Engineer: The target is a RidA family protein from Actinomycetes: MSRRSIHLDDFSHENPVPAASRIDGLVATGAVHGGGKGSAPEEFPPDFGEQAARMFDRIAAILAAAGGSLDDALKFSVRLSAPEHRDELNRQWCALFPDPDSRPARQVNIGTTRPHILVQCEVLAVVTGNGGRDA

The starting design is a 79-residue minibinder: GRDRRREIVRLIRRIIRLISFLDELRDEAREKRAQLANSSDPSEREELLYEIRNIFIAIRQGSNSLMRYLRQLERAISR

This is the structural model for those sequences.
């Protein structure tokens, strides 16, 4: 079978979708946020920075479950609740991808799925991490 | 090999740029703290506090990235 679902214990979508799906080296995540396991408002920190940090940590965990890392990310499709969050997003973005010649592609749109979700994203990655060569 | 050497060079470049960027974030936080100390406008003070908090969260994320790259560098050198 060529397509496989990737699941996390501490994050799930309310609908019947996995955290990510993969075919060979191509990995696509669903929408990832920086809240609790689901989308309940009380589980979301009020600060944009903390939601963004948790979201990025989750993306890293999803890619690790696929055998990769943030270094394998090709594109981030980001949604912000408001355009004013872009500067804070950029601070973390540059902290995660400090080399301007080696950053994932990024697209930003306004509008998240719920009012309390200040940032969410989906990621396309190519995981070529065959540990055999590096081991 | 050649692949290991290229990996080491990429990691060193990332580490250097990250350290420089963290210094920029620390400078920004210092500037905003100075502005906060001189502000009596409640709305301006609230904005500055929010920004300072978010800068420190980004510093934390960058410090975690730095540790990750240093461990990757150690492994690449040790192979």
């Amino acid at each position: 079978m060529s397509r496989r679902s990737i699941h996390l214990d501490d994050f799930s979508h309310e609908n019947p979708v996995p955290a990510a799906s993969r075919i060979d080296g191509l990995v696509a995540t669903g929408a990832v946020h920086g809240g609790g396991k689901g989308s309940a408002p009380e589980e979301f920190p009020p600060d944009f920075g903390e939601q963004a940090a948790r979201m990025f940590d989750r993306i890293a965990a999803i890619l690790a479950a696929a055998g990769g890392s943030l270094d394998d990310a090709l594109k981030f499709s980001v949604r912000l609740s408001a355009p004013e969050h872009r500067d804070e997003l950029n601070r973390q973005w540059c902290a995660l991808f400090p080399d301007p010649d080696s950053r994932p592609a990024r697209q930003v749109n306004i509008g998240t799925t719920r009012p309390h979700i200040l940032v969410q994203c989906e990621v396309l990655a190519v995981v070529t991490g065959n540990g055999g060569r590096d081991a | 090999g050649r692949d290991r050497r290229r990996e080491i060079v990429r990691l060193i470049r990332r580490i250097i740029r990250l350290i420089s960027f963290l210094d920029e974030l620390r400078d920004e936080a210092r500037e905003k703290r100075a502005q906060l100390a001189n502000s009596s406008d409640p709305s301006e003070r609230e904005e500055l506090l929010y920004e300072i908090r978010n800068i420190f969260i980004a510093i934390r994320q960058g410090s975690n990235s730095l540790m990750r790259y240093l461990r990757q560098l150690e492994r690449a050198i040790s192979r």

Where do they meet?

Analyst: Two binder helices cover the target's helical residues around Gly49, Ala53 and Glu88 through Leu96, plus Asp71 and loops carrying Asp47 and Pro98 through Ser102. All structures and binding outcomes here are predictions, with no measurements behind them.

Engineer: I'll compare each variant with the reference, the best design so far. Replaced residues are the binder's, their partners the target's. Gln61 touches Ala53 and Gln92; Ser65 hydrogen-bonds to Ala95's backbone. Does Gln61→Leu + Ser65→Ala hold on more tightly?

Analyst: Seemingly not; its predicted grip stays similar, so the reference stands. Leucine keeps both partners, while alanine gives up the hydrogen bond.

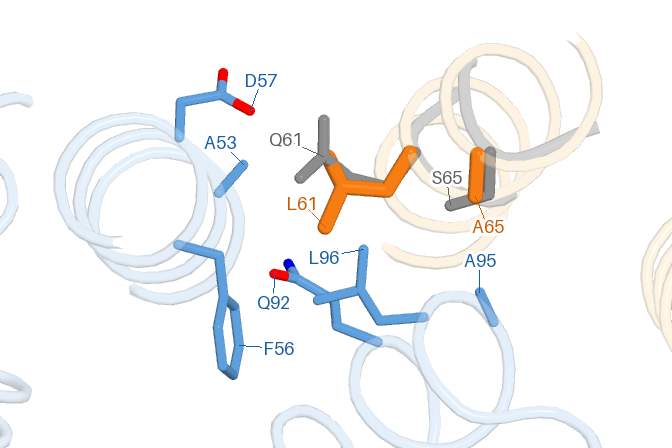
Gln61→Leu + Ser65→Ala near target Ala53, Gln92 and Ala95, with old side chains gray, new ones orange and target residues blue. Here and below, any dashes link polar atoms that lie close in one sampled model; the description keeps to bonds found in a majority of the models.

Engineer: Arg53 forms a salt bridge with Asp47; Asn54 touches Glu88 and bonds to Gly49's backbone. Weaker or stronger: Arg53→His + Asn54→Ser + Gln61→Leu?

Analyst: Stronger in the prediction, making this the reference. Histidine hydrogen-bonds to Asp47, serine to Glu88 and Arg91, and leucine now also reaches Leu96. Both polar pairing and hydrophobic packing may contribute.

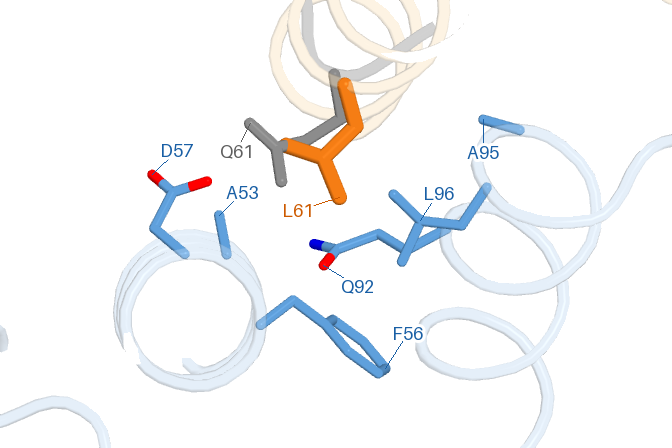
Gln61→Leu near target Ala53, Gln92 and Leu96.

Engineer: Ile57 rests against Gly49 and Glu50. What does Ile57→Val + Leu61→Gln do to engagement?

Analyst: It is predicted to weaken. Valine loses Glu50 and glutamine loses Leu96, suggesting that nonpolar coverage here matters.

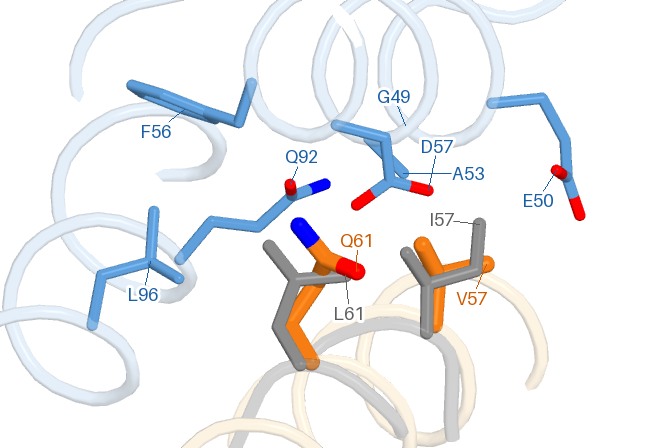
Ile57→Val + Leu61→Gln near target Gly49, Glu50 and Leu96.

Engineer: Arg17 lies against Asp99 and Pro100, Phe21 against Cys94 and Ala95. Does Arg17→Ala + Phe21→Ala lose or gain affinity?

Analyst: It loses predicted affinity. Both alanines reach only Pro98, the one at 21 just grazing it, so they probably leave too much surface uncovered.

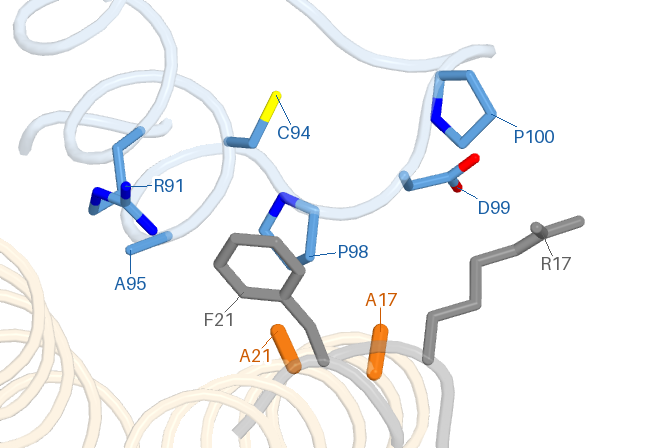
Arg17→Ala + Phe21→Ala near target Cys94, Ala95 and Pro98.

Engineer: His53 bonds to Asp47, and Ala58 sits against Arg91. Does His53→Phe + Ala58→Arg destabilize the association?

Analyst: Yes, the modelled association is far less stable. Phenylalanine trades the Asp47 bond for contact with Glu50. The new arginine puts positive charge beside target Arg91, which loses binder Leu25 and Glu28, possibly through crowding and repulsion.

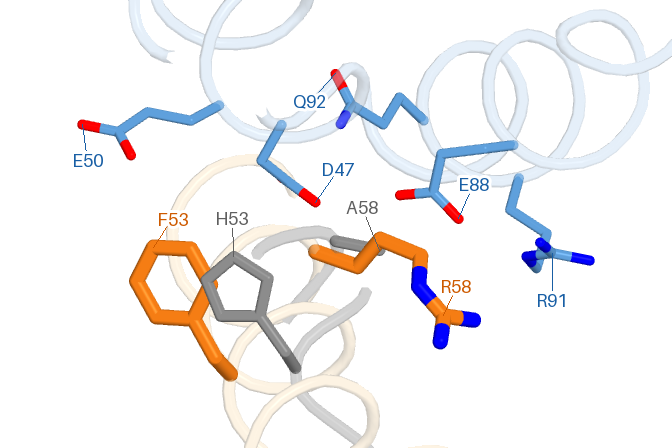
His53→Phe + Ala58→Arg near target Asp47, Glu50 and Arg91.

Engineer: Phe21 covers Cys94 and Ala95; Leu61 meets Ala53, Gln92 and Leu96. Does Phe21→Tyr + Leu61→Ile grip more tightly?

Analyst: The prediction says yes, and it becomes the reference. Both keep their partners; tyrosine adds a hydrogen bond to Arg91's backbone, and isoleucine adds Ala95. Either the hydroxyl or the different branching could be responsible.

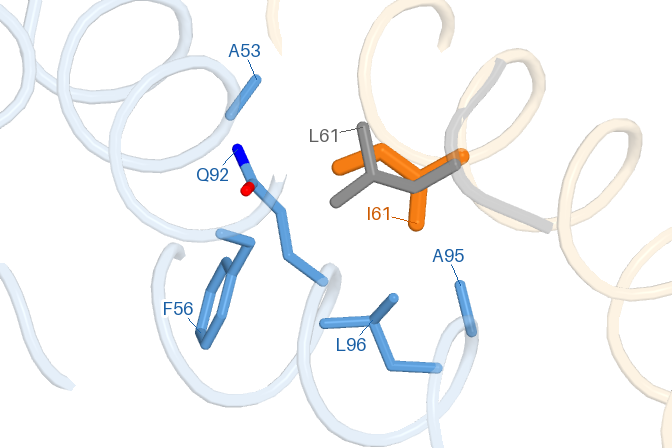
Leu61→Ile near target Ala53, Ala95 and Leu96.

Engineer: Arg10 has no lasting partner; Ser65 bonds to Ala95's backbone. Weaker or stronger: Arg10→Val + Ser65→Glu?

Analyst: Neither, as computed. Valine stays uninvolved, and glutamate exchanges the bond for packing against Leu96, perhaps an even trade.

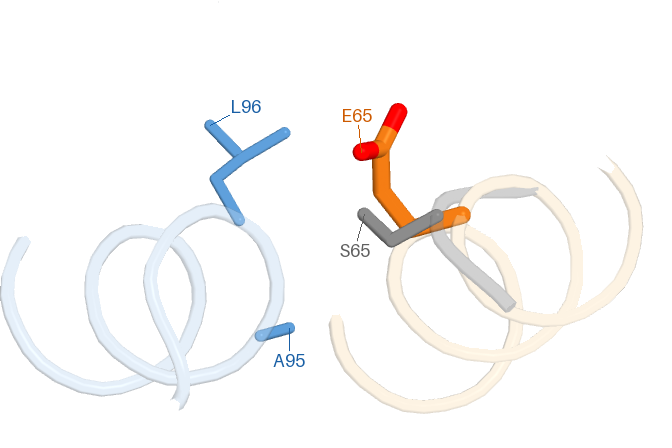
Ser65→Glu near target Ala95 and Leu96.

Engineer: Leu18 spans Ala95 and Pro98, while Ala58 meets Arg91. How does Arg10→Gln + Leu18→Ile + Ala58→Glu affect engagement?

Analyst: Expect much weaker engagement. Glutamine finds no partner, and isoleucine loses Ala95. Glutamate forms a salt bridge with target Arg91, but binder Leu25 loses that residue, so charge pairing may not repay the disturbed packing.

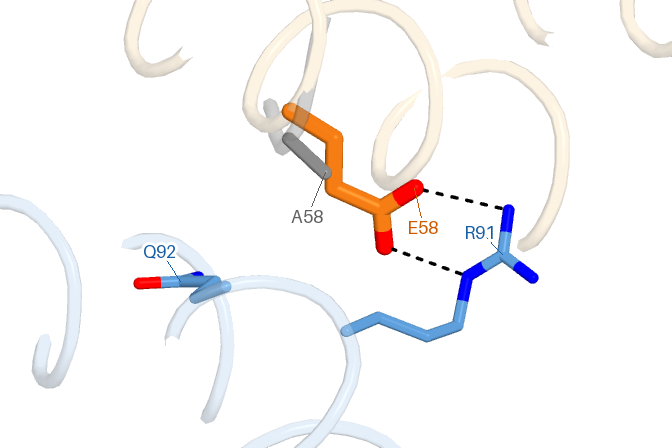
Ala58→Glu near target Arg91 and Gln92.

Engineer: Ser65 still bonds to Ala95's backbone; Ile77 has no regular contact. Does Ser65→Gln + Ile77→Arg lose or gain affinity?

Analyst: It gains predicted affinity and becomes the reference. The longer glutamine bonds to Leu96's backbone instead, plausibly with better geometry. Arg77 has no regular contact either, though an indirect contribution remains possible.

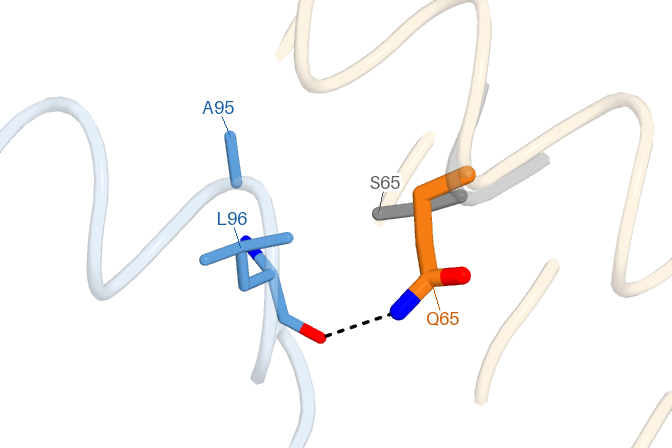
Ser65→Gln near target Ala95 and Leu96.

Engineer: With Leu18 still on Ala95 and Pro98, and Ala58 on Arg91, does Leu18→Val + Ala58→Glu make the association less stable?

Analyst: Yes, far less in the model. Valine loses Ala95. Glutamate again pairs with target Arg91, which loses its contacts with binder Tyr21 and Leu25. Position 58 may lack room for either long charged side chain, although it never changes alone.

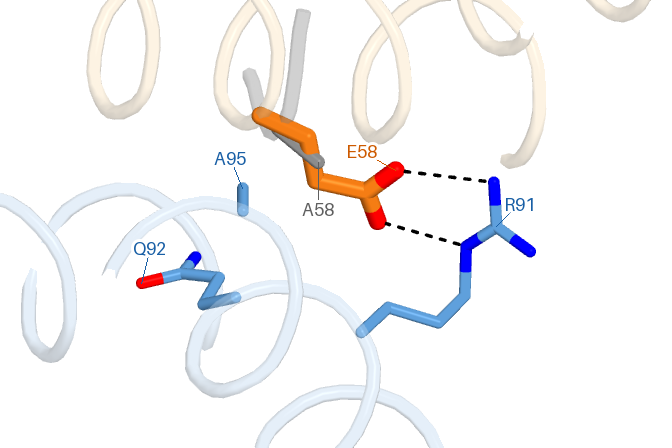
Ala58→Glu near target Arg91, Gln92 and Ala95.

Engineer: Arg14 pairs with Asp71 and bonds to Ser102; Leu25 leans on Arg91. Does Arg14→His + Leu25→Glu hold more tightly?

Analyst: Seemingly not; its predicted grip loosens. Histidine only brushes the target. Glutamate pairs with target Arg91 while binder Glu51 and Ser54 lose their bonds to it, suggesting competition for one partner.

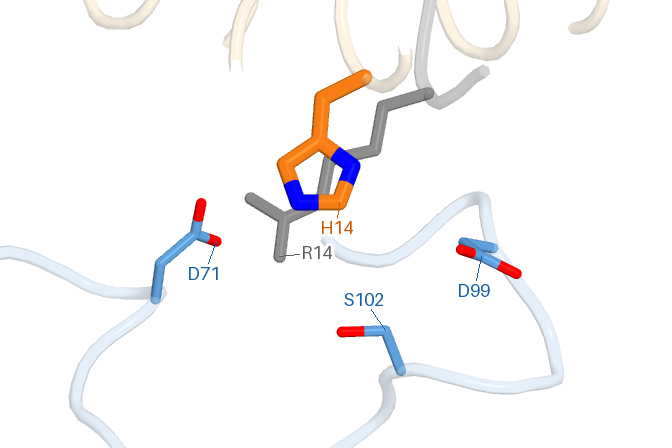
Arg14→His near target Asp71, Asp99 and Ser102.

Engineer: Arg13 pairs with Asp99, Ile61 meets Ala53, Gln92 and Leu96, and Gln72 grazes Asp71. Weaker or stronger: Arg13→Ser + Ile61→Tyr + Gln72→His?

Analyst: Far weaker, by prediction. Serine and histidine make no lasting contacts. Tyrosine adds Phe56, but binder Gln65 loses its backbone bond. The ring's bulk or the missing salt bridge could explain it.

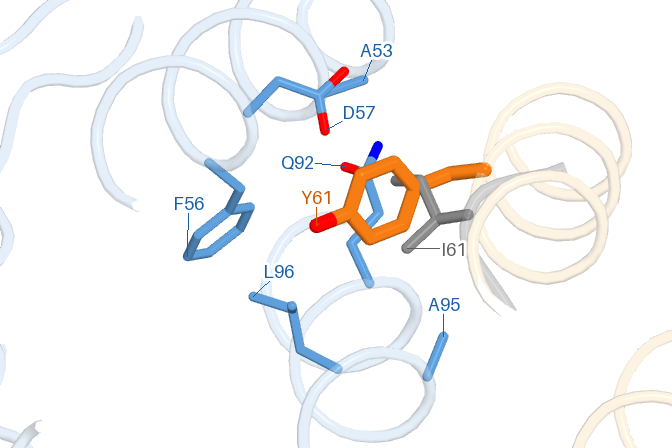
Ile61→Tyr near target Ala53, Phe56 and Leu96.

Engineer: Arg14 holds Asp71 and Ser102; Tyr50 hydrogen-bonds to Glu88. What follows for engagement from Arg14→Lys + Tyr50→Lys?

Analyst: Little change is predicted. Lys14 keeps the Asp71 salt bridge, and Lys50 has no steady partner, so the lost hydrogen bonds look dispensable.

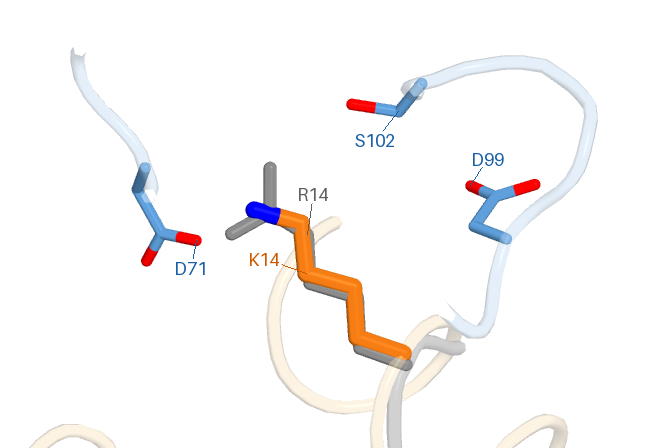
Arg14→Lys near target Asp71 and Ser102.

Engineer: Arg17 covers Pro98 and Pro100, Leu25 touches Arg91, and His53 bonds to Asp47. Does Arg17→Gly + Leu25→Phe + His53→Val lose or gain affinity?

Analyst: It loses computed affinity. Glycine hardly reaches Pro98, and valine loses Asp47. Phenylalanine keeps Arg91, but binder Tyr21 loses its bond there. Any of these could hurt, as could glycine's tendency to loosen helices.

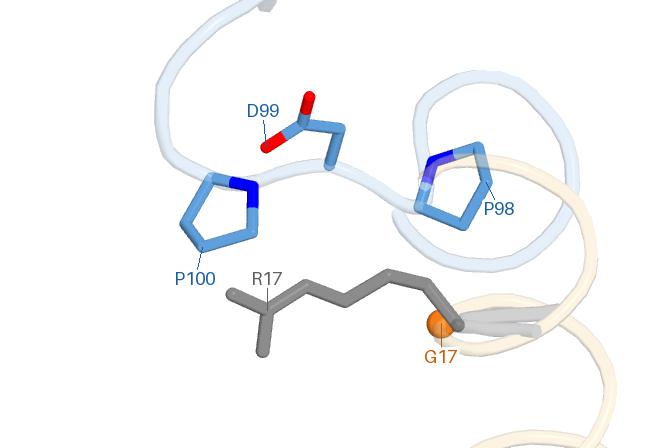
Arg17→Gly near target Pro98 and Pro100.

Engineer: Arg17 covers those prolines, and Gln65 bonds to Leu96's backbone. Does Arg17→Thr + Gln65→Phe destabilize the association?

Analyst: Yes, greatly, according to the prediction. Threonine keeps only Pro98. Phenylalanine touches target Ala60, Leu70 and Leu96 but cannot donate the hydrogen bond; the added packing apparently fails to offset the losses.

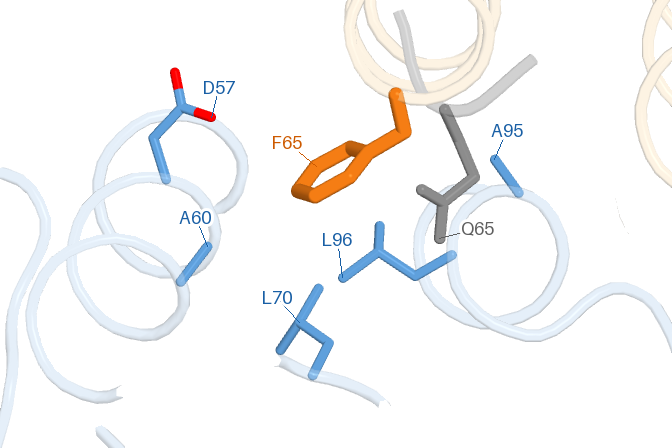
Gln65→Phe near target Ala60, Leu70 and Leu96.

Engineer: Starting again from Arg14 on Asp71 and Ser102, and Arg17 on the prolines, does Arg14→Ala + Arg17→Tyr grip more tightly?

Analyst: Seemingly not; the modelled grip stays similar. Alanine just brushes Pro98, while tyrosine spans Pro98 through Pro100. The ring may substitute for arginine's long chain, and binder Arg10 takes over the Asp71 salt bridge.

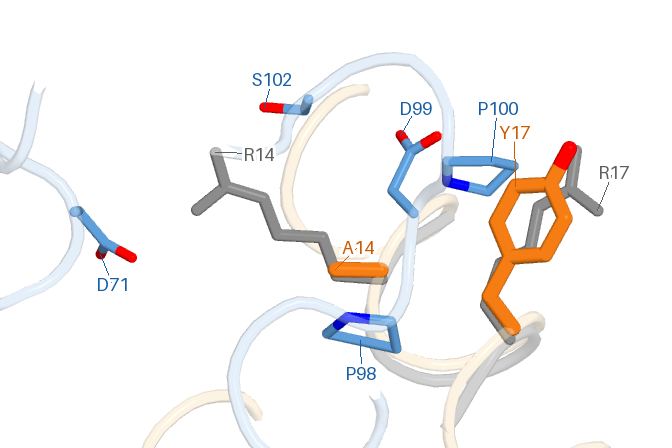
Arg14→Ala + Arg17→Tyr near target Asp71, Pro98 and Pro100.

Engineer: Leu25 touches Arg91, and Arg60 pairs with Glu50. Weaker or stronger: Leu25→Phe + Arg60→Leu?

Analyst: Weaker, as predicted values go. Leu60 loses the salt bridge. Phenylalanine keeps Arg91, but binder Tyr21 again shifts from Ala95 and the Arg91 backbone to Pro98 and Arg103, suggesting that the larger ring displaces its neighbour.

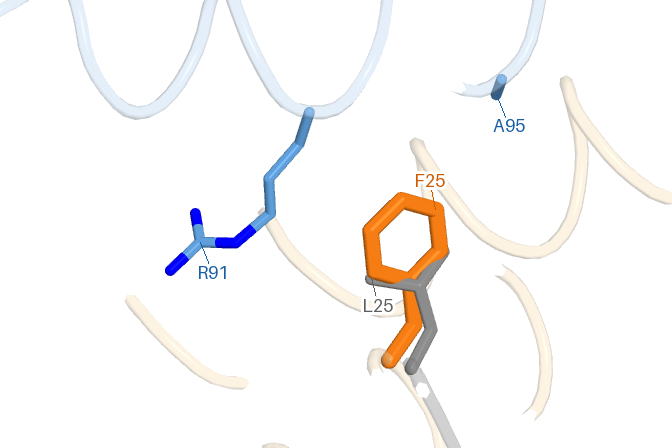
Leu25→Phe near target Arg91 and Ala95.

Engineer: Which design comes out best overall?

Analyst: The one carrying Phe21→Tyr + Arg53→His + Asn54→Ser + Gln61→Ile + Ser65→Gln + Ile77→Arg. It is predicted to bind far better than the start, with a confidently modelled interface: GRDRRREIVRLIRRIIRLISYLDELRDEAREKRAQLANSSDPSEREELLYEIHSIFIAIRIGSNQLMRYLRQLERARSR

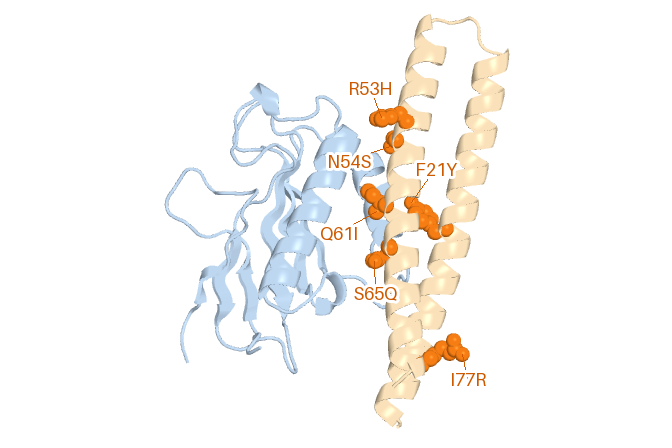
The final complex, with the target pale blue, the binder pale orange and side chains differing from the start as orange spheres.

Engineer: What does this target want from a binder?

Analyst: Replacements always come in groups, so individual roles are inferred. The predictions favor medium-sized hydrophobic side chains: Leu18 on target Ala95 and Pro98, Ile57 on Gly49 and Glu50, and Ile61 among Ala53, Gln92 and Leu96. They favor hydrogen bonds to the target's backbone from Tyr21 and Gln65, and a long or aromatic residue at 17 over the proline loop.

Around target Arg91, they favor small Ala58 and Ser54, aliphatic Leu25, and charge pairing from Glu28 and Glu51. His53 and Arg60 suit the target's acidic Asp47 and Glu50, while binder positions 10, 14 and 50 appear more tolerant. The predictions argue against long charged residues at 58, short ones at 17, beta-branching at 18, glutamate at 25, and aromatic rings at 25, 61 or 65, even where these add a contact.